Nanobody variants against the RanBD1 domain of Ran-binding protein 3-like

The target is the RanBD1 domain of human Ran-binding protein 3-like: SQPSRKCLLEKIDVITGEETEHNVLKINCKLFIFNKTTQSWIERGRGTLRLNDTASTDCGTLQSRLIMRNQGSLRLILNSKLWAQMKIQRANHKNVRITATDLEDYSIKIFLIQASAQDTAYLYAAIHHRLVALQSFNKQRD

The starting nanobody, numbered sequentially along its chain, is: QVQLVETGGGLVQPGGSLRLSCTASGFTSGFDYMRWVRQAPGKGLEWLSGIFVDFGLPTYADSVKGRFTISRDNAKNTLYLQMNSLQPDDTAVYFCAARVLNFDSDGSDFSVIDYWGQGTQVTVSS

Predicted starting complex, target first:
């Protein structure tokens, strides 16, 4: 019963930093960012967008973030917490615009998320509900 | 047809102030992003400031930051540029421009259409 096989057959799990987060939504989409220098919408990438909730140690703190990696890559192209003043708009049935933190300079930018009509609707609703919750929580603390 | 009309230009002394207005008419419901651009004599176009119709988020070129303020009155379809501490090198024709993000019928592609006003002259001279 000794190791007749080397432990090299054991798979090594990919560590993403999301392992303790609850994935609420996972959609395939294209991500565009508005570039003020070129005055144009630039495709940032395509892949899977996730909305994740994080349980706090106090169980009363709402923490959610949007995470997206380029297709076939671990490289992040979006990683932004939701916050109470974040704006979201349905541009049409397949397109949602949001304000979010840009990974490259940590400033707030406008992003355009393009997905199927069903996925866009789910994304809008999931973000909206969390923004309402964040706004209500902040108002009670004031 | 979409039209943009700038007003508020004129002659002003150094250190003075002017407020430019840009009123949009026609089918303006698709405007996404509006901006002010100027062209000084013998020079190219210089972007000064921009604002998103629905999101706000005003931005400014370094050359005017702190002196110029962009704002928009959505009810009046009017874009403003408050210009303070004007200097002779601010002399230019000032244009308003608006951008439409034009989606195809199924929403899978988009293109950009820009509309421009005729411009208004600002002259800063003693």
């Amino acid at each position: 019963s000794q190791p007749s096989r080397k432990c090299l057959l054991e798979k090594i799990d990919v560590i993403t930093g999301e392992e303790t987060e609850h994935n609420v939504l996972k959609i395939n989409c294209k991500l565009f960012i508005f570039n003020k220098t070129t005055q144009s919408w630039i495709e940032r990438g395509r892949g899977t967008l996730r909305l994740n909730d994080t349980a706090s140690t106090d169980c009363g703190t709402l923490q959610s973030r949007l995470i997206m990696r380029n297709q076939g890559s671990l490289r992040l192209i979006l990683n932004s917490k939701l916050w109470a003043q974040m704006k979201i708009q349905r541009a049409n049935h397949k397109n949602v615009r949001i304000t979010a933190t840009d990974l490259e300079d940590y400033s707030i930018k406008i992003f355009l998320i393009q997905a199927s009509a069903q996925d866009t609707a789910y994304l809008y609703a999931a973000i909206h509900h969390r923004l309402v919750a964040l706004q209500s929580f902040n108002k009670q603390r004031d | 047809q979409v039209q943009l009309v700038e007003t508020g230009g004129g002659l002003v002394q150094p250190g003075g102030s002017l407020r430019l207005s840009c009123t949009a008419s026609g089918f303006t419901s698709g405007f996404d992003y509006m901006r002010w651009v100027r062209q000084a004599p013998g020079k190219g176009l210089e972007w000064l400031s921009g604002i998103f119709v629905d999101f706000g988020l005003p931005t400014y070129a370094d050359s005017v930051k702190g002196r110029f303020t962009i704002s928009r009155d959505n009810a009046k379809n009017t874009l403003y540029l408050q210009m303070n501490s004007l200097q002779p090198d601010d002399t230019a024709v000032y244009f308003c421009a608006a951008r439409v993000l034009n989606f195809d019928s199924d929403g899978s592609d988009f293109s950009v259409i820009d509309y421009w006003g005729q411009g208004t002259q600002v002259t800063v001279s003693s």

Every structure and binding outcome here is a prediction, and nothing has been measured.

Trial 1. The starting binder takes D to E at position 54 in CDR2 and D to S at position 106 in CDR3, and predicted affinity decreases. D54 forms a salt bridge with target R97 and a hydrogen bond to target Q89, whereas E54 only rests against Q89. The longer side chain may misplace the charge, though S106, which adds a backbone hydrogen bond to target K94, could also contribute.

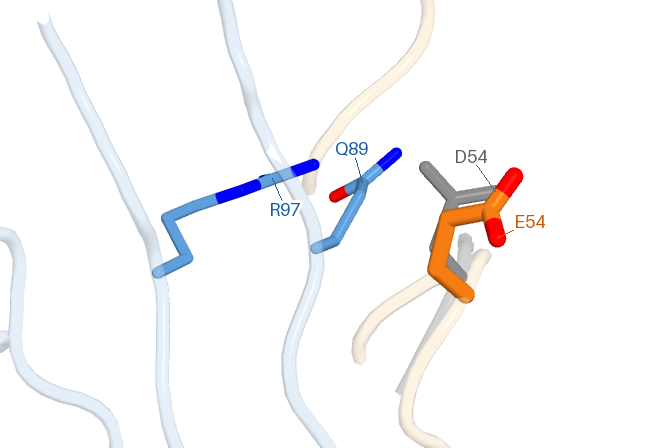
D to E at position 54, with the old side chain gray, the new one orange, and target Q89 and R97 blue. These views use one predicted model apiece and draw its polar contacts as dashes; the discussion ignores those that don't recur across predictions.

Trial 2. With T to Q at position 59 in CDR2 and F to P at position 110 in CDR3, the design comes out slightly behind the start in the prediction. Q59 loosens the contact with target K36. P110 still meets target F32 and L112 but misses W41, plausibly because proline covers less surface than an aromatic ring.

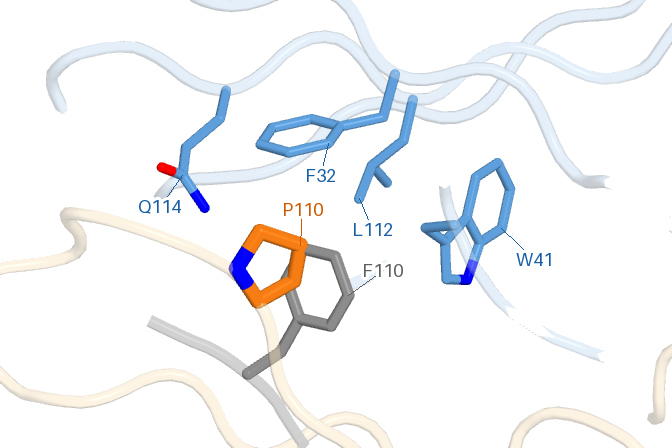
F to P at position 110, beside target F32, W41, L112 and Q114.

Trial 3. Combining D to Y at position 54, T to Q at 59, and the CDR3 mutations G to R at 107 and D to G at 109 is expected to reduce affinity. Y54 bonds to the backbone of target I88 but gives up the R97 salt bridge. Position 107 loses its backbone hydrogen bonds to target N95 and Q114, which may depend on glycine's flexibility. No single cause can be separated out.

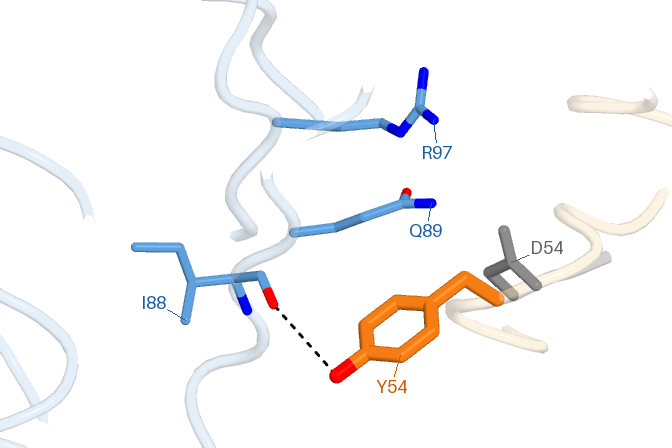
D to Y at position 54, with target I88, Q89 and R97.

Trial 4. Changing D to S at both positions 106 and 109 leaves predicted affinity about the same, so the start remains the best design so far. Position 106 engages the target's H93 loop through its backbone, and 109 only grazes target Q114. Neither acidic side chain appears essential.

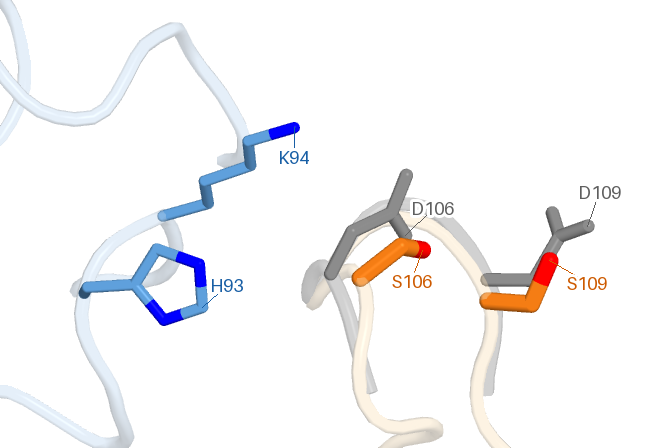
D to S at positions 106 and 109, near target H93 and K94.

Trial 5. In CDR3, L to F at position 101 and D to Q at position 106 are expected to enhance affinity, and both are carried forward. L101 lies against target W41, while F101 reaches F34 as well. An aromatic ring plausibly suits these aromatic neighbours. Q106 loses the backbone hydrogen bond to target H93, and its share in the outcome is unknown.

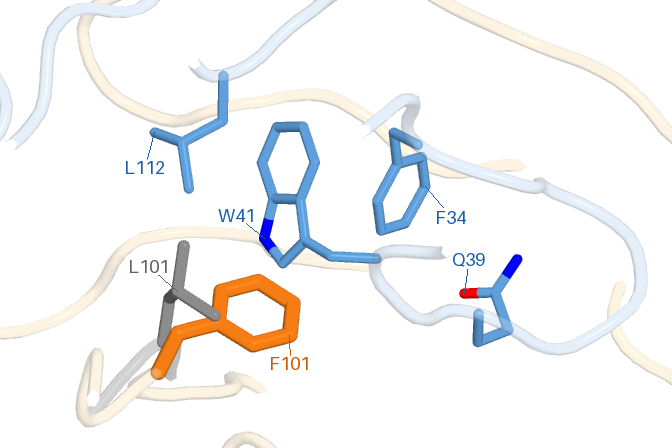
L to F at position 101, among target F34, Q39, W41 and L112.

Trial 6. After F to E at position 55 in CDR2 and G to Y at position 107, the design is expected to be a far weaker binder than that of trial 5. F55 normally spreads across target strand residues, including K87, Q89, R97 and I110. Replacing that broad nonpolar face with a charge is a likely cost, but the variant cannot be placed reliably, so its contacts are unknown.

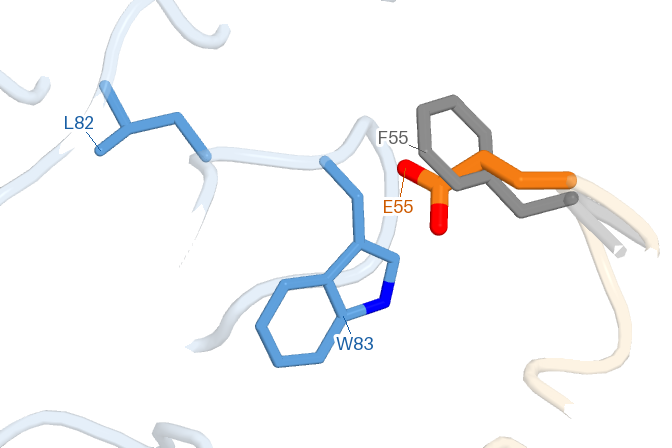
F to E at position 55, with the old binder overlaid on the new pose and target L82 and W83 drawn.

Trial 7. The mutations are D to T at position 54 and F to V at position 55, and the design comes out behind in the prediction. T54 hydrogen-bonds to target Q89, but V55 retains only target K87 and Q89 from the patch that phenylalanine covers. Valine is nonpolar, yet probably too short to span this surface.

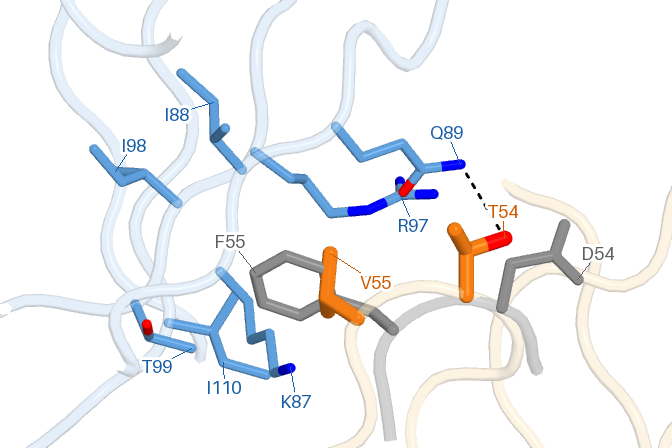
F to V at position 55 and D to T at 54, facing target K87 to Q89, R97 to T99 and I110.

Trial 8. With Y to S at position 33 in CDR1 and D to Q at position 104 in CDR3, predicted affinity decreases. Y33 sits against target F34 and Q39 and hydrogen-bonds to the latter. S33 makes no lasting contact, and the binder shifts. Since position 104 has no stable partner in either form, the missing ring is the likelier cause.

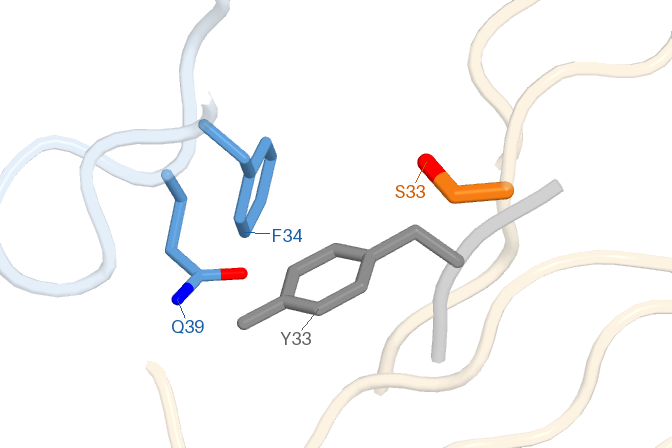
Y to S at position 33, beside target F34 and Q39.

Trial 9. R to S at position 35 in CDR1 and F to M at position 55 give a design expected to be a stronger binder, which becomes the best design so far. Position 35 only brushes target Q39 before and after. M55, long and nonpolar, keeps target K87, Q89, R97, I98 and I110 but releases I88 and T99. The contacts do not explain the gain.

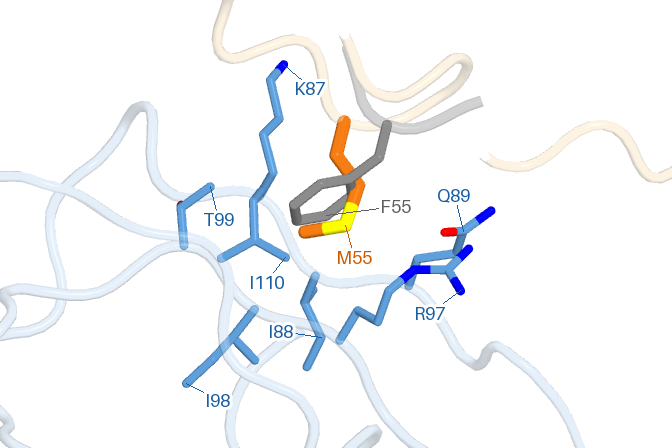
F to M at position 55, against target K87 to Q89, R97 to T99 and I110.

Trial 10. Making M to F at position 55 and D to G at position 109 puts the design far behind trial 9 in the prediction. F55 regains target I88 and T99, while position 109 still has no steady partner. Elsewhere, binder D54 loses its hydrogen bond to target Q89, and binder L57 leaves target I108 and K109. These mixed changes do not readily account for so large a drop.

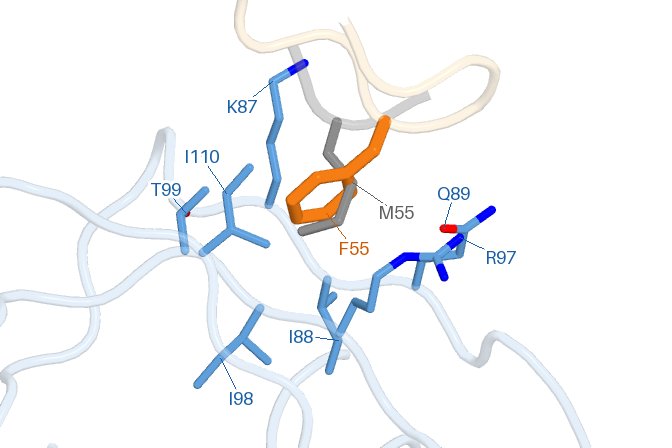
M to F at position 55, with target K87 to Q89, R97 to T99 and I110.

Trial 11. D to Y at position 54, M to F at 55, S to D at 108 and D to G at 109 together increase predicted affinity over trial 9, and all are carried forward. Y54 trades a hydrogen bond to target Q89 for contact along K87 and Q89 and backbone-mediated bonds with K87 and I88. In CDR3, where S108 only skims target K30, D108 forms a salt bridge with K94 and a backbone hydrogen bond to Q114. Only Y54 and D108 distinguish this design from trial 10, so one or both must account for the reversal.

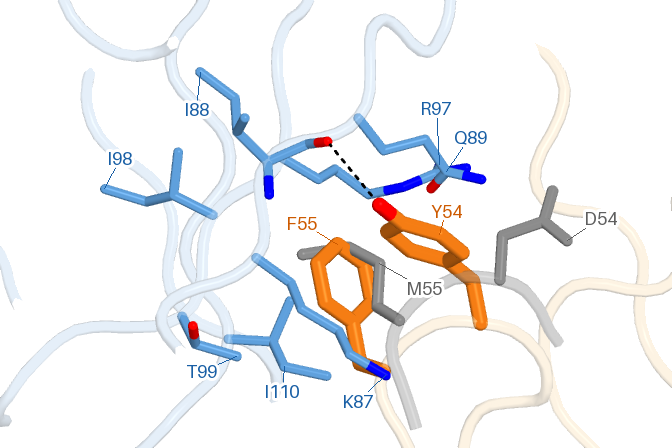
M to F at position 55 and D to Y at 54, over target K87 to Q89, R97 to T99 and I110.

Trial 12. F to V at position 52 in CDR2 and F to Y at position 101 are expected to reduce affinity greatly relative to trial 11. V52 keeps target F34 and I110 but loses W41. Y101 retains its aromatic partners and adds a hydrogen bond to the backbone of target Q39, yet the binder shifts and its framework W47 leaves target K36 and Q39. The new bond apparently cannot offset the disturbed fit.

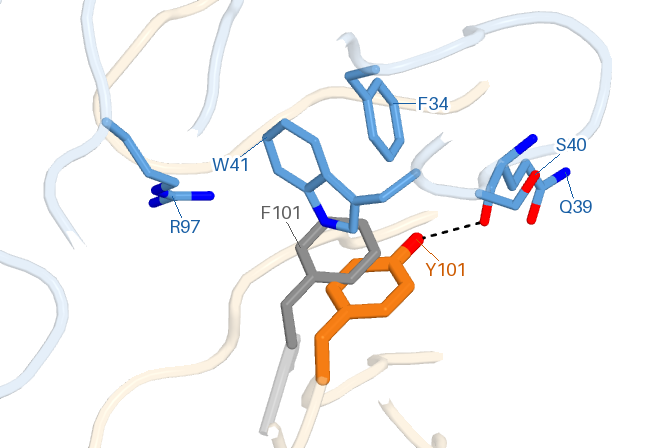
F to Y at position 101, near target F34, Q39, S40, W41 and R97.

Trial 13. With Y to N at position 33 and F to Y at position 52, predicted affinity decreases sharply. N33 hydrogen-bonds to target Q39 in place of the ring contact, and Y52 adds a hydrogen bond to target R97. The binder moves, however, and its Y54 parts from target K87. Satisfying the new polar groups may pull the rest of the interface out of register.

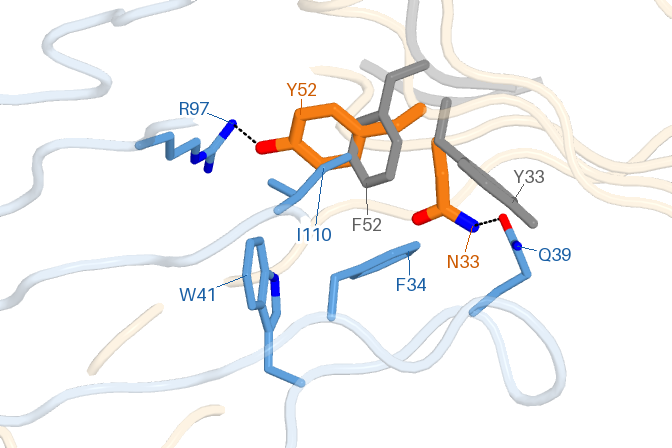
F to Y at position 52 and Y to N at 33, with target F34, Q39, W41, R97 and I110.

Trial 14. The variant with Y to D at position 54 and F to E at position 101 is expected to be a much weaker binder. D54 holds target Q89 but loses K87 and I88. E101 gains a salt bridge with target R97 and a hydrogen bond to W41, at the expense of the ring contacts with F34 and W41. This patch seems to prefer nonpolar coverage, although either mutation could drive the loss.

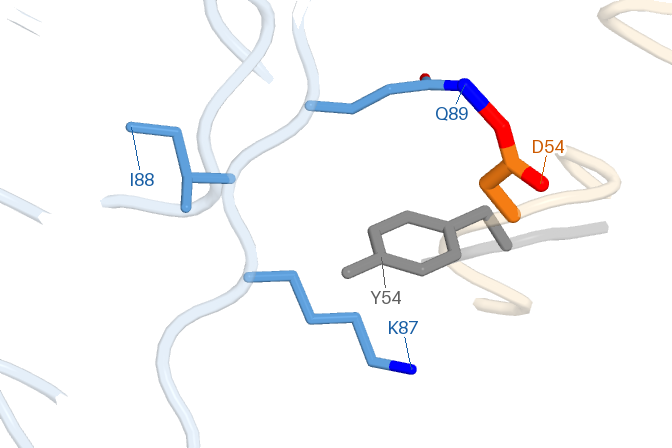
Y to D at position 54, beside target K87, I88 and Q89.

Trial 15. F to S at position 55, L to I at 57, F to Q at 103 and D to Q at 108 leave the design far behind in the prediction. Beforehand, F55 and L57 in CDR2 share target I110, F103 in CDR3 covers target A91, N92, N95 and L112, and D108 pairs with target K94. The variant has no dependable placement, perhaps because several anchors disappear at once.

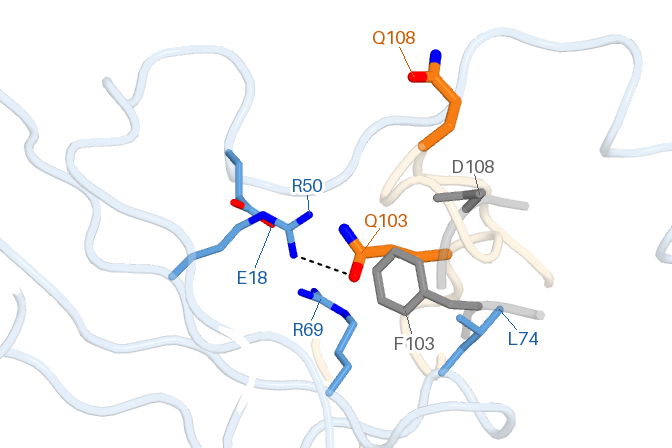
F to Q at position 103 and D to Q at 108, with the old binder overlaid on the new pose and target E18, R50, R69 and L74 drawn.

Trial 16. T to E at position 59 and F to W at position 110 are expected to reduce affinity slightly. E59 still lies against target K36, without forming a salt bridge, and W110 meets target F32, W41 and L112 just as F110 does. The larger ring seems tolerated, and the contacts give no clear reason for the small loss.

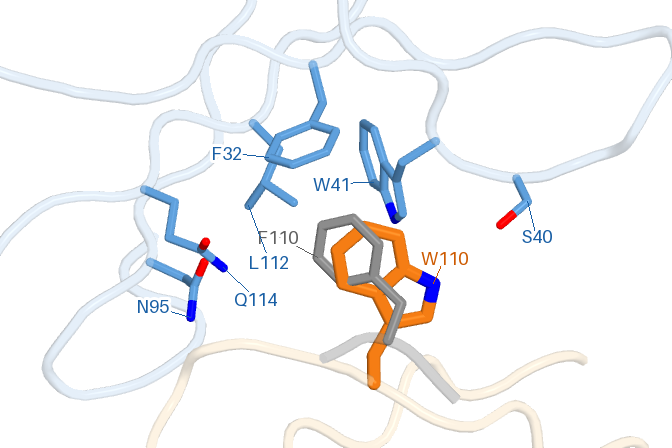
F to W at position 110, among target residues including F32, W41 and L112.

Trial 17. The binder takes Y to T at position 33, F to W at 55, L to Q at 57 and F to P at 101, and predicted affinity decreases steeply. T33 keeps target F34 and W55 still covers the strand patch, but Q57 loses target I108. P101 abandons target F34 and W41, and binder F52 also leaves F34. Uncovering this aromatic pair is a plausible cause.

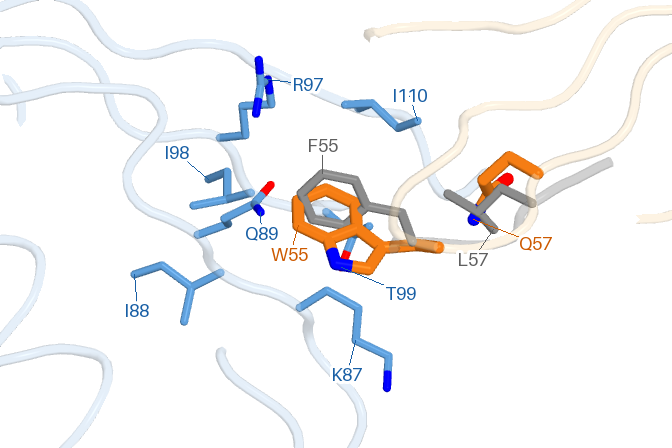
F to W at position 55 and L to Q at 57, facing target K87 to Q89, R97 to T99 and I110.

Trial 18. With F to N at position 55 and the CDR3 mutations R to Q at 99, Q to R at 106 and G to D at 107, the design is expected to be a far weaker binder. These changes put at risk the broad F55 contact, the bond from R99 to the backbone of target Q39, and the loop's backbone bonds to target K94, N95 and Q114. The modelled arrangement is too uncertain to show which survive.

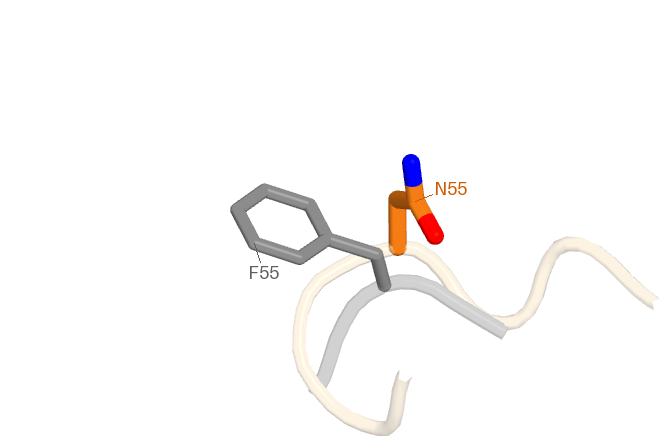
F to N at position 55, with the old binder overlaid on the new pose and no target residue near enough to draw.

Trial 19. D to E at position 32 in CDR1 and D to H at position 108 come out far behind in the prediction. E32 preserves the salt bridge with target R97, but H108 loses both the K94 salt bridge and the backbone bond to Q114, and the binder shifts. The lost charge pair may be responsible, as may the adjustment needed to fit a longer acid at 32.

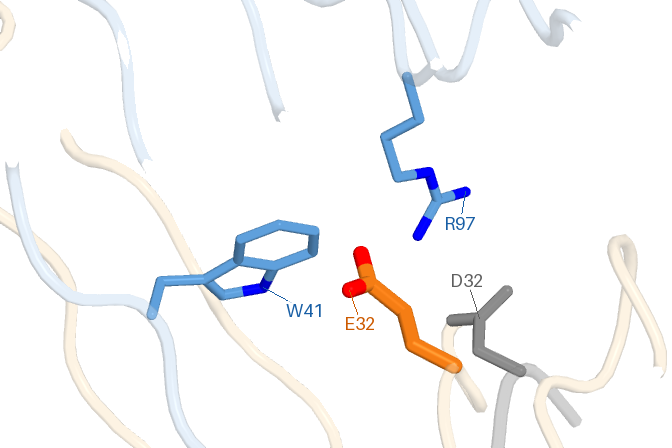
D to E at position 32, beside target W41 and R97.

The best design overall is that of trial 11, which is expected to be a far stronger binder than the start. It carries R to S at position 35, D to Y at 54, L to F at 101, D to Q at 106, S to D at 108 and D to G at 109.

Its sequence is: QVQLVETGGGLVQPGGSLRLSCTASGFTSGFDYMSWVRQAPGKGLEWLSGIFVYFGLPTYADSVKGRFTISRDNAKNTLYLQMNSLQPDDTAVYFCAARVFNFDSQGDGFSVIDYWGQGTQVTVSS

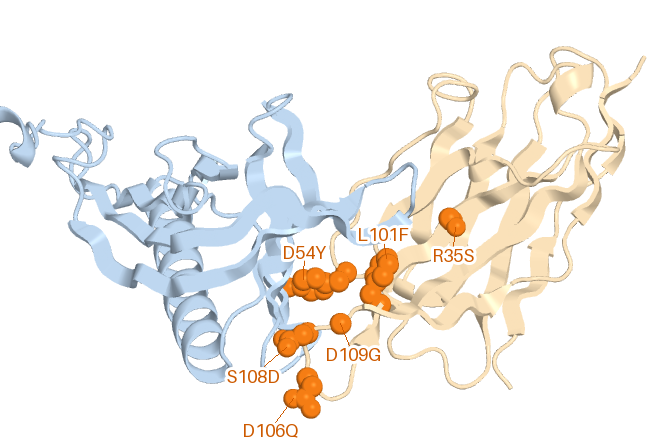
The whole final complex, with the target pale blue, the binder pale orange and the side chains that differ from the start as orange spheres.

Against this target, the predictions favor broad aromatic and nonpolar coverage. Binder Y33, F52, F101 and F110 cover the surface around target F32, F34 and W41, while binder F103 lies by target A91 and L112. Position 55 appears to need a large nonpolar side chain, F or M depending on the rest of the binder, to span the target strands from K87 to I110. Y54 and L57 flank it in the best design, though Y54 is favored only in combination with other mutations.

Around this core, the favored design pairs binder D32 with target R97 and binder D108 with target K94. Binder W47, T59 and R99 hold the stretch from target K36 to Q39, and binder G107 offers its backbone to target N95 and Q114.

The predictions disfavor designs with small or polar residues at 55, designs that lose the ring at 33, 52, 101 or 103, and designs that gain a hydrogen bond or salt bridge at the cost of nonpolar fit. Because the mutations come in groups, each preference at a single position remains an inference.